The binder covers a largely hydrophobic surface on an endonuclease domain-containing protein from Microbacteriaceae, where strands, helices and loops present aromatic and aliphatic side chains alongside a few acidic ones.

Target sequence: MPGAGLAVRFQQVVAGHRVDALIGERLVVQLDGFAFHSTAADRTRDAAHDRELVARGYTVLRFTYSEVLHRWDVVERSIARAIAQGAHLAR

Starting nanobody (VHH): QVQLVESGGGLVQAGGSLRLSCAASGRTFDIFLAGWFRQAPGKEREFVAVVDWYKGITDYAHSVKGRFTISRDNAKNTVYLQMNSLKPEDTAVYYCAVFDLSGSVGARRYWGQGTQVTVSS

Structure prediction before any mutation:
């Protein structure tokens, strides 16, 4: 039957940090806020968190709200490509 | 499949208020973001407001900050736009958008049919 979707879990705690979305077992999607609400310290912390997740075997896709709102084509292709490569699957 | 039904548009005098609603049905339990866009004749569609479905964090286009308030009701899968202090420049077709994470094919964006808002001077 078509339509058996992957589990998507929002605001999941992964490796001690809250992520915006977890698709399947290992595909993390993160949203940055608008630039007006993001500091350099915020970006540094997010980068470190993303590296920790990658080191633990997660795939991390990070998008800005601007990309979601104005460049959905980029977001859609990036997530679709990760899923096609099995990035959401358990190891 | 997600279906979006907008309501609440109409004709209002400058300074007045309208409240738009957008009800999402179908597979709306995967909503990531929801928002409102608008398009005036001869212009490109422009962002108005967005709400993060789970965190409740909102943001607005500069031109509507302080006048418009986006909100959502997770139980009803409905997003709202309260529009106060309306100006003739707010005249447009208003579109609801839902940004959904579909696990089988990736992310999907859905649009409503649009609802006309006309602000007379």
């Amino acid at each position: 039957m078509p339509g058996a979707g992957l589990a998507v879990r929002f605001q999941q705690v992964v490796a001690g940090h809250r992520v915006d979305a977890l698709i399947g077992e290992r595909l993390v999607v993160q949203l940055d806020g608008f630039a007006f609400h993001s500091t350099a310290a915020d970006r540094t912390r997010d980068a470190a968190h993303d590296r920790e997740l990658v080191a633990r075997g997660y795939t991390v896709l990070r998008f800005t709200y601007s990309e979601v709102l104005h460049r959905w084509d980029v977001v859609e292709r990036s997530i679709a490509r990760a899923i096609a490569q099995g990035a959401h699957l358990a190891r | 499949q997600v279906q979006l039904v907008e309501s609440g548009g109409g004709l209002v005098q400058a300074g007045g208020s309208l409240r738009l609603s957008c009800a999402a049905s179908g597979r709306t339990f995967d909503i990531f973001l929801a928002g409102w866009f608008r398009q005036a004749p001869g212009k490109e569609r422009e962002f108005v407001a967005v709400v993060d479905w789970y965190k409740g964090i909102t943001d607005y286009a500069h031109s509507v900050k302080g006048r418009f308030t986006i909100s959502r009701d997770n139980a009803k899968n409905t997003v709202y736009l309260q529009m106060n202090s309306l100006k003739p420049e707010d005249t447009a077709v208003y579109y609801c958008a839902v940004f959904d994470l579909s696990g089988s094919v990736g992310a999907r964006r859905y649009w409503g049919q649009g609802t006309q808002v006309t602000v007379s001077s």

Numbering is sequential along each chain and follows no antibody scheme. Every structure and binding outcome here is computed rather than measured. Each mutant is made from and compared with the best design so far, called the reference, which at first is the starting nanobody.

What do p.Asp30Asn in CDR1 and p.Tyr54His in CDR2 do?

Prediction: Predicted affinity increases, and both edits enter the reference. Binder Asp30 only grazes target Phe10, whereas Asn30 rests against target Val8 and Phe10. Binder His54 keeps the tyrosine's contact with that ring. A neutral amide may suit this nonpolar patch better than a carboxylate, though neither edit is tested alone.

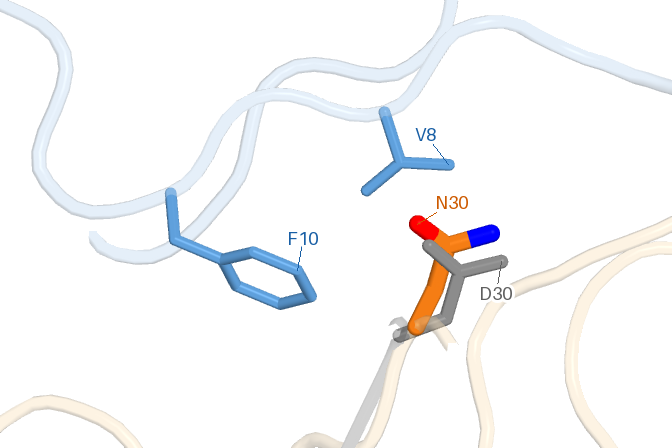
The p.Asp30Asn edit, with the old side chain gray, the new one orange, and target Val8 and Phe10 blue. Throughout, dashed lines are the polar contacts of just the one model drawn; the text follows the consensus of the predictions, so the two can differ.

How does a mutant with p.Phe32Arg in CDR1 and p.Ala107Trp in CDR3 fare?

Prediction: It underperforms badly in silico and is dropped. Binder Arg32 forms a salt bridge with target Asp20 but gives up the phenylalanine's contact with target Phe10. Binder Ala107 lies against target Trp72 and Glu76, while the tryptophan leaves Glu76 and reaches target Val29, Leu31 and Val68. The binder shifts, perhaps to accommodate this bulk, and loses other strand contacts.

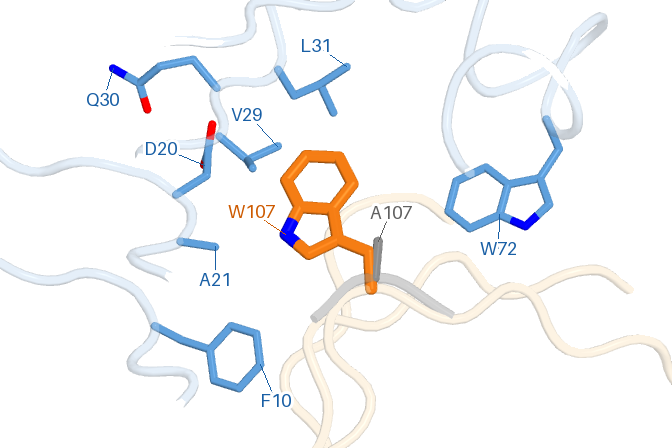
The p.Ala107Trp edit near target Val29, Leu31 and Trp72, with the old binder superimposed on the new pose.

What follows from p.Ala107Leu and p.Arg109Glu, both in CDR3?

Prediction: Predicted affinity decreases, so the reference stands. Binder Leu107 adds a contact with target Ile79, and Glu109 meets target Trp72 as the arginine does. Elsewhere, some packing against target Val8, Gln11 and Asp20 disappears. The larger side chain, or a new negative charge near target Glu76, could be responsible.

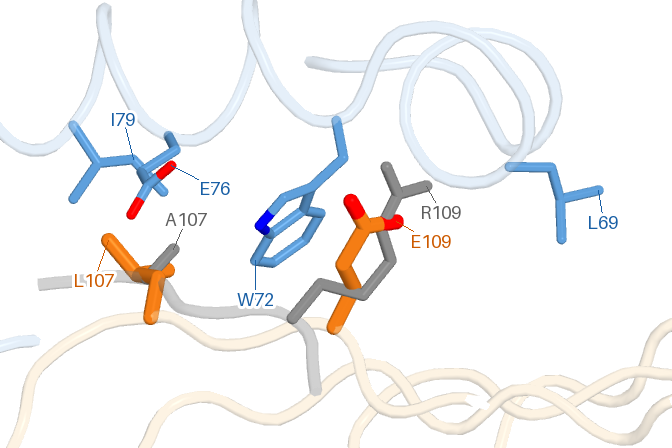
The p.Ala107Leu and p.Arg109Glu edits with target Trp72, Glu76 and Ile79.

What about p.Asp52Asn in CDR2 with p.Arg108Tyr in CDR3?

Prediction: The pair underperforms in silico and is set aside. Binder residue 52 loses a faint contact with target Phe34, while residue 108 still just brushes target Trp72 and Glu76. Such small differences do not explain the result.

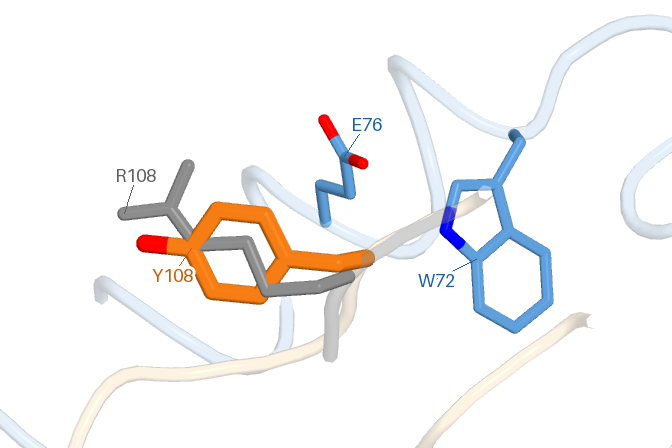
The p.Arg108Tyr edit beside target Trp72 and Glu76.

What happens when CDR3 takes p.Val105Phe, p.Gly106Ser and p.Arg109Leu?

Prediction: Predicted affinity decreases sharply, and none is kept. In the reference, binder Val105 has no stable partner, Gly106 skims target Ile79 and Ile83, and Arg109 lies against target Trp72. The mutant cannot be placed reliably on the target, so its contacts offer no explanation.

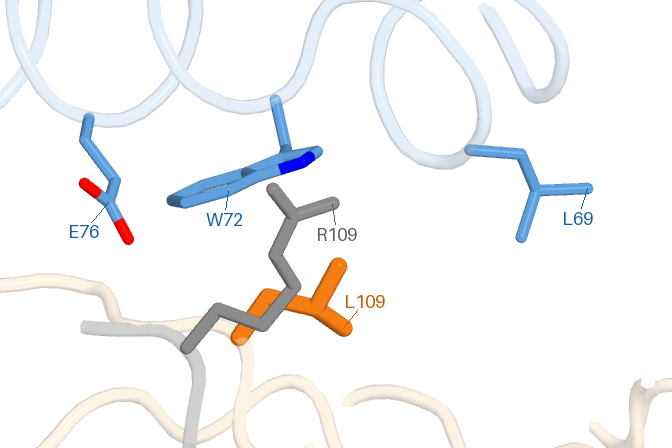
The p.Arg109Leu edit with target Leu69, Trp72 and Glu76.

How do p.Val105Ile and p.Arg109Val in CDR3 compare with the reference?

Prediction: They underperform in silico and are discarded. Binder residue 105 still lacks a lasting contact. Binder Val109 stays on target Trp72 and adds a backbone hydrogen bond to target Glu76, while binder Asp59 leaves target Phe34. Arginine's long, cationic side chain may better suit a tryptophan with an acidic neighbour.

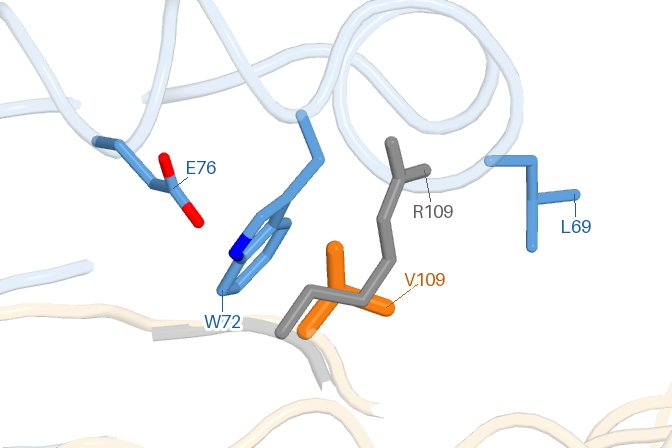
The p.Arg109Val edit with target Leu69, Trp72 and Glu76.

What comes of p.His54Ile and p.Asp59Met in CDR2 plus p.Arg109Ile in CDR3?

Prediction: Predicted affinity decreases, leaving the reference unchanged. Binder Ile54 keeps target Phe10 and adds Gln11, and binder Ile109 keeps target Trp72. Binder Met59 lacks the aspartate's hydrogen bond to target Tyr65, and both it and binder Val50 lose target Phe34. Those CDR2 losses may contribute.

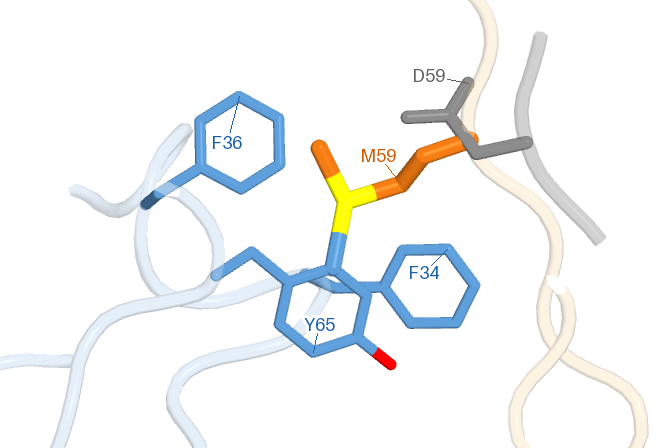
The p.Asp59Met edit among target Phe34, Phe36 and Tyr65.

What is the effect of p.Phe99Val with p.Ala107Leu in CDR3?

Prediction: This mutant underperforms by a wide margin in silico and is dropped. Both positions retain target Trp72. Binder Val99 adds target Val68, and binder Leu107 trades target Glu76 for Val75 and Ile79. However, contacts with target Val8 and Gln11 vanish, as does binder Asp59's hydrogen bond, suggesting that local gains unsettle the wider fit.

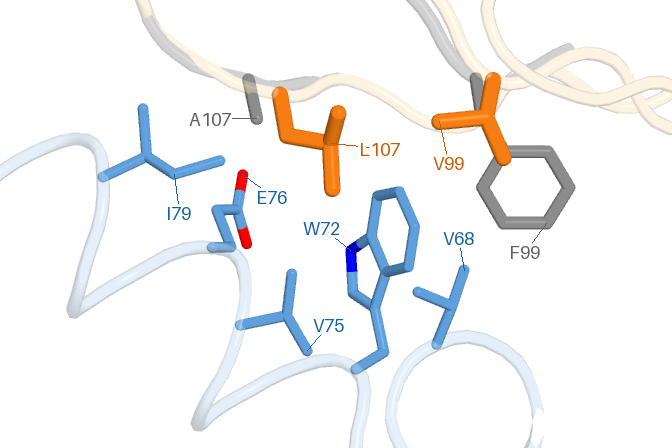
The p.Phe99Val and p.Ala107Leu edits with target Val68, Trp72, Val75 and Ile79.

How does the design respond to p.Ile57Ser in CDR2 and p.Gly103Ala in CDR3?

Prediction: Predicted affinity increases, making this mutant the reference. Binder Ser57 has less contact with target Phe34 than the isoleucine, but Ala103 settles against target Leu6, which glycine hardly reaches. The added methyl plausibly supplies hydrophobic packing or steadies the loop, although its effect is not isolated.

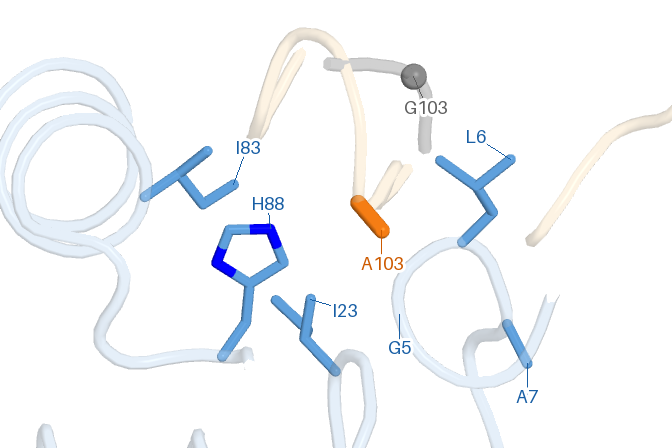
The p.Gly103Ala edit near target Leu6 and Ile23, with the old binder superimposed on the new pose.

What do p.Asp52Thr and p.His54Phe in CDR2 do alongside p.Ala107Leu in CDR3?

Prediction: A large decrease in predicted affinity rules them out. In the reference, binder Asp52 meets target Phe34, His54 meets target Phe10, and Ala107 meets target Trp72 and Glu76. No dependable arrangement emerges for the mutant, so the cause remains open.

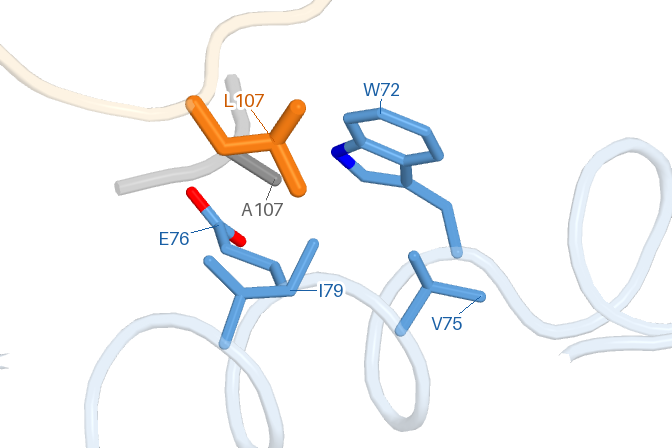
The p.Ala107Leu edit with target Trp72, Val75, Glu76 and Ile79.

What about p.Ser57Gln in CDR2 and p.Ser102Leu in CDR3?

Prediction: Together they underperform in silico, and neither stays. Binder Gln57 restores fuller contact with target Phe34, but Leu102 loses the serine's light contacts with target Val8, Ile23 and Ile83. The added hydrophobic group apparently finds nowhere to bury itself.

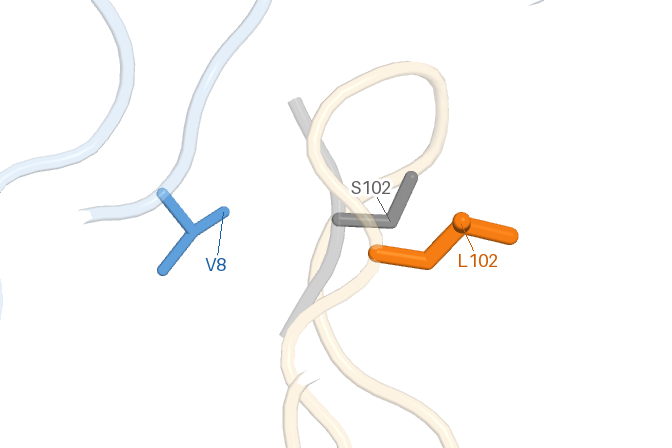
The p.Ser102Leu edit with target Val8.

How do p.Phe99Met and p.Ala103Ile in CDR3 fare?

Prediction: Predicted affinity is essentially unchanged, and the reference is retained. Binder Met99 extends from target Trp72 to Val75 and Glu76, and binder Ile103 from target Leu6 to Ile23 and His88. Losses elsewhere, including binder Ala107's contact with target Trp72, may offset these gains.

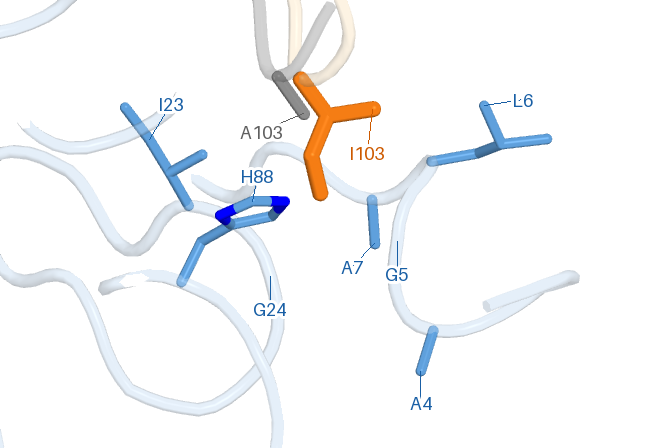
The p.Ala103Ile edit with target Leu6, Ile23 and His88.

What follows from p.Ala103Pro and p.Arg108Leu in CDR3?

Prediction: The mutant roughly matches the reference in silico and is not adopted. Binder Pro103 keeps target Leu6 and adds Val8, while binder Leu108 grazes target Trp72 and no longer reaches Glu76. Both positions seem to tolerate these nonpolar replacements.

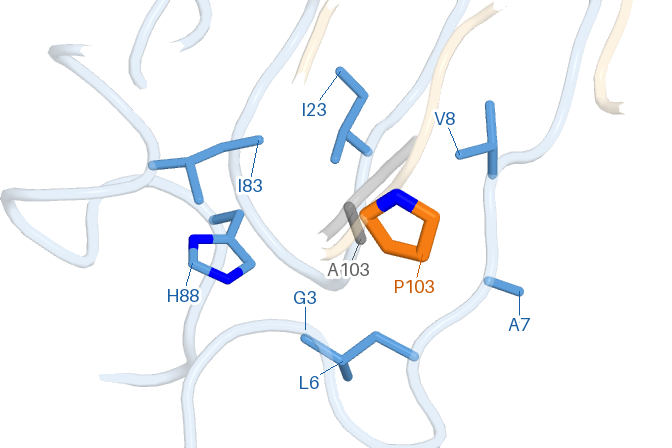
The p.Ala103Pro edit with target Leu6, Val8 and Ile23.

What happens with p.Phe29Ser in CDR1 plus p.Phe99Tyr and p.Arg108Leu in CDR3?

Prediction: This mutant outperforms the reference in silico and replaces it. Binder Tyr99 keeps target Trp72 and adds Val68 and Leu69. Binder Ser29 newly brushes target Phe10, and binder Leu108 remains peripheral. Binder Leu33 and Asp52 exchange target Phe34 for Tyr65, the aspartate forming a hydrogen bond. Broader helix coverage may help, but no single edit can be credited.

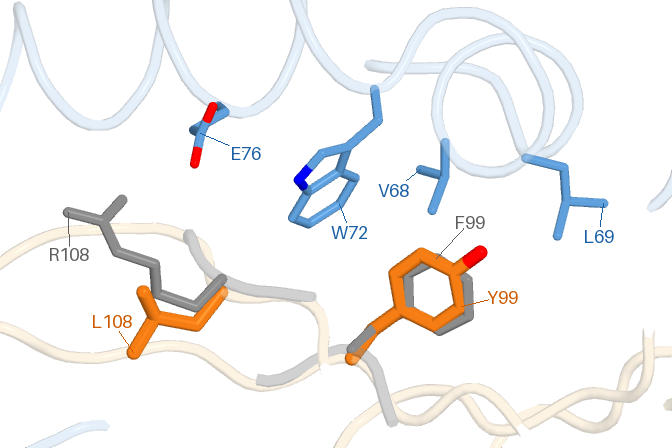
The p.Phe99Tyr and p.Arg108Leu edits with target Val68, Leu69, Trp72 and Glu76.

What is the effect of p.Ser104Trp and p.Ala107Val in CDR3?

Prediction: Predicted affinity decreases steeply, so both are discarded. Binder residue 104 swaps a slight touch on target Ile83 for packing against target Leu6. Binder Val107 loses the alanine's contact with target Trp72, and binder Leu101 leaves target Ile23. Added bulk at either position may displace the loop.

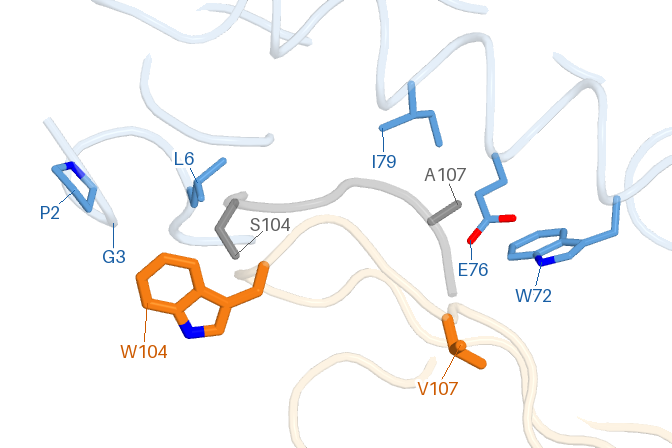
The p.Ser104Trp and p.Ala107Val edits with target Leu6, Trp72 and Glu76.

How do p.Ser29Tyr in CDR1 and p.Ser102Tyr in CDR3 compare?

Prediction: They underperform in silico, and the reference holds. Like the serines, binder Tyr29 only skims target Phe10, and Tyr102 only skims target Val8 and Ile83. The contacts leave the decline unexplained.

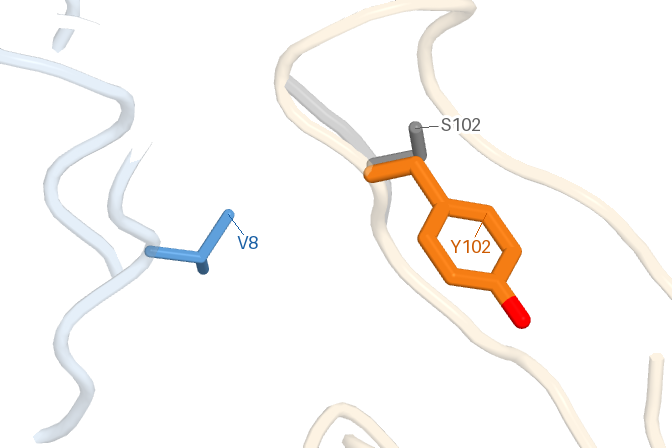
The p.Ser102Tyr edit with target Val8.

What comes of p.Thr58Ile in CDR2 and p.Asp100Val in CDR3?

Prediction: Predicted affinity increases, and both edits join the reference. Binder residue 58 still just grazes target Phe34, and residue 100 has no persistent target contact before or after. The contacts do not account for the gain, though an effect on loop conformation is possible.

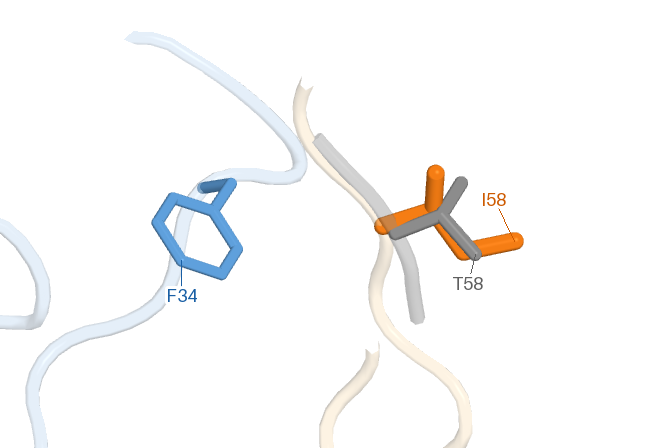
The p.Thr58Ile edit beside target Phe34.

What do p.Leu108Phe and p.Arg109Asn in CDR3 do?

Prediction: The mutant greatly underperforms in silico and is dropped. Binder Phe108 remains marginal, and Asn109 still meets target Trp72. Farther away, binder Asn30 loses target Phe10, binder Phe47 loses target His70, and binder Asp52 approaches target Asp20. Repulsion between those carboxylates may add to the cost.

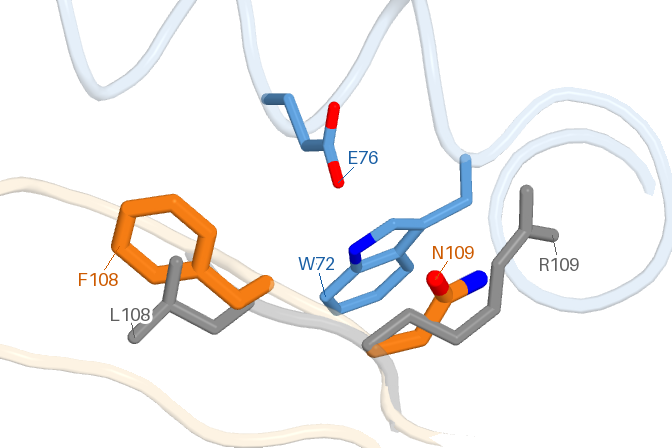
The p.Leu108Phe and p.Arg109Asn edits with target Trp72 and Glu76.

The best design overall carries p.Phe29Ser, p.Asp30Asn, p.Tyr54His, p.Ile57Ser, p.Thr58Ile, p.Phe99Tyr, p.Asp100Val, p.Gly103Ala and p.Arg108Leu. It far outperforms the starting nanobody in silico, and its interface is modelled with confidence.

Final sequence: QVQLVESGGGLVQAGGSLRLSCAASGRTSNIFLAGWFRQAPGKEREFVAVVDWHKGSIDYAHSVKGRFTISRDNAKNTVYLQMNSLKPEDTAVYYCAVYVLSASVGALRYWGQGTQVTVSS

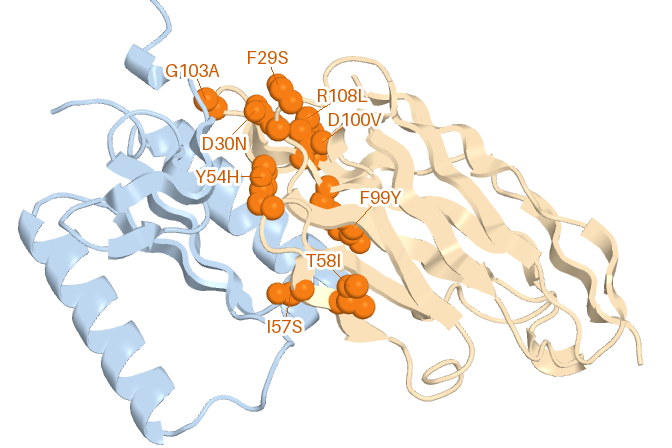
The whole final complex, with the target pale blue, the binder pale orange, and side chains that differ from the start as orange spheres.

Against this target, the predictions favor mostly uncharged packing across strands and helices together. Binder Asn30, Phe32, His54 and Leu101 gather around target Phe10, while a nonpolar binder residue at 103 covers target Leu6, with alanine apparently sufficient. Hydrophobic or aromatic side chains at binder Leu33, Phe47 (framework), Val50 and Tyr99 cover the target stretch from Tyr65 to Trp72. CDR2 supplies the polar links: binder Lys55 pairs with target Asp20, and both it and binder Asp52 hydrogen-bond to target Tyr65. Binder Asp59 rests on target Phe34.

Beside target Trp72, the predictions favor a small alanine at binder position 107 and arginine at 109. Every mutant replacing either underperforms in silico, although each carries other edits too. With the same caveat, they disfavor arginine at binder position 32, replacing Asp52, bulk at 102 and aromatic rings at 108. Extra local contacts are a poor guide to predicted affinity when packing elsewhere is lost.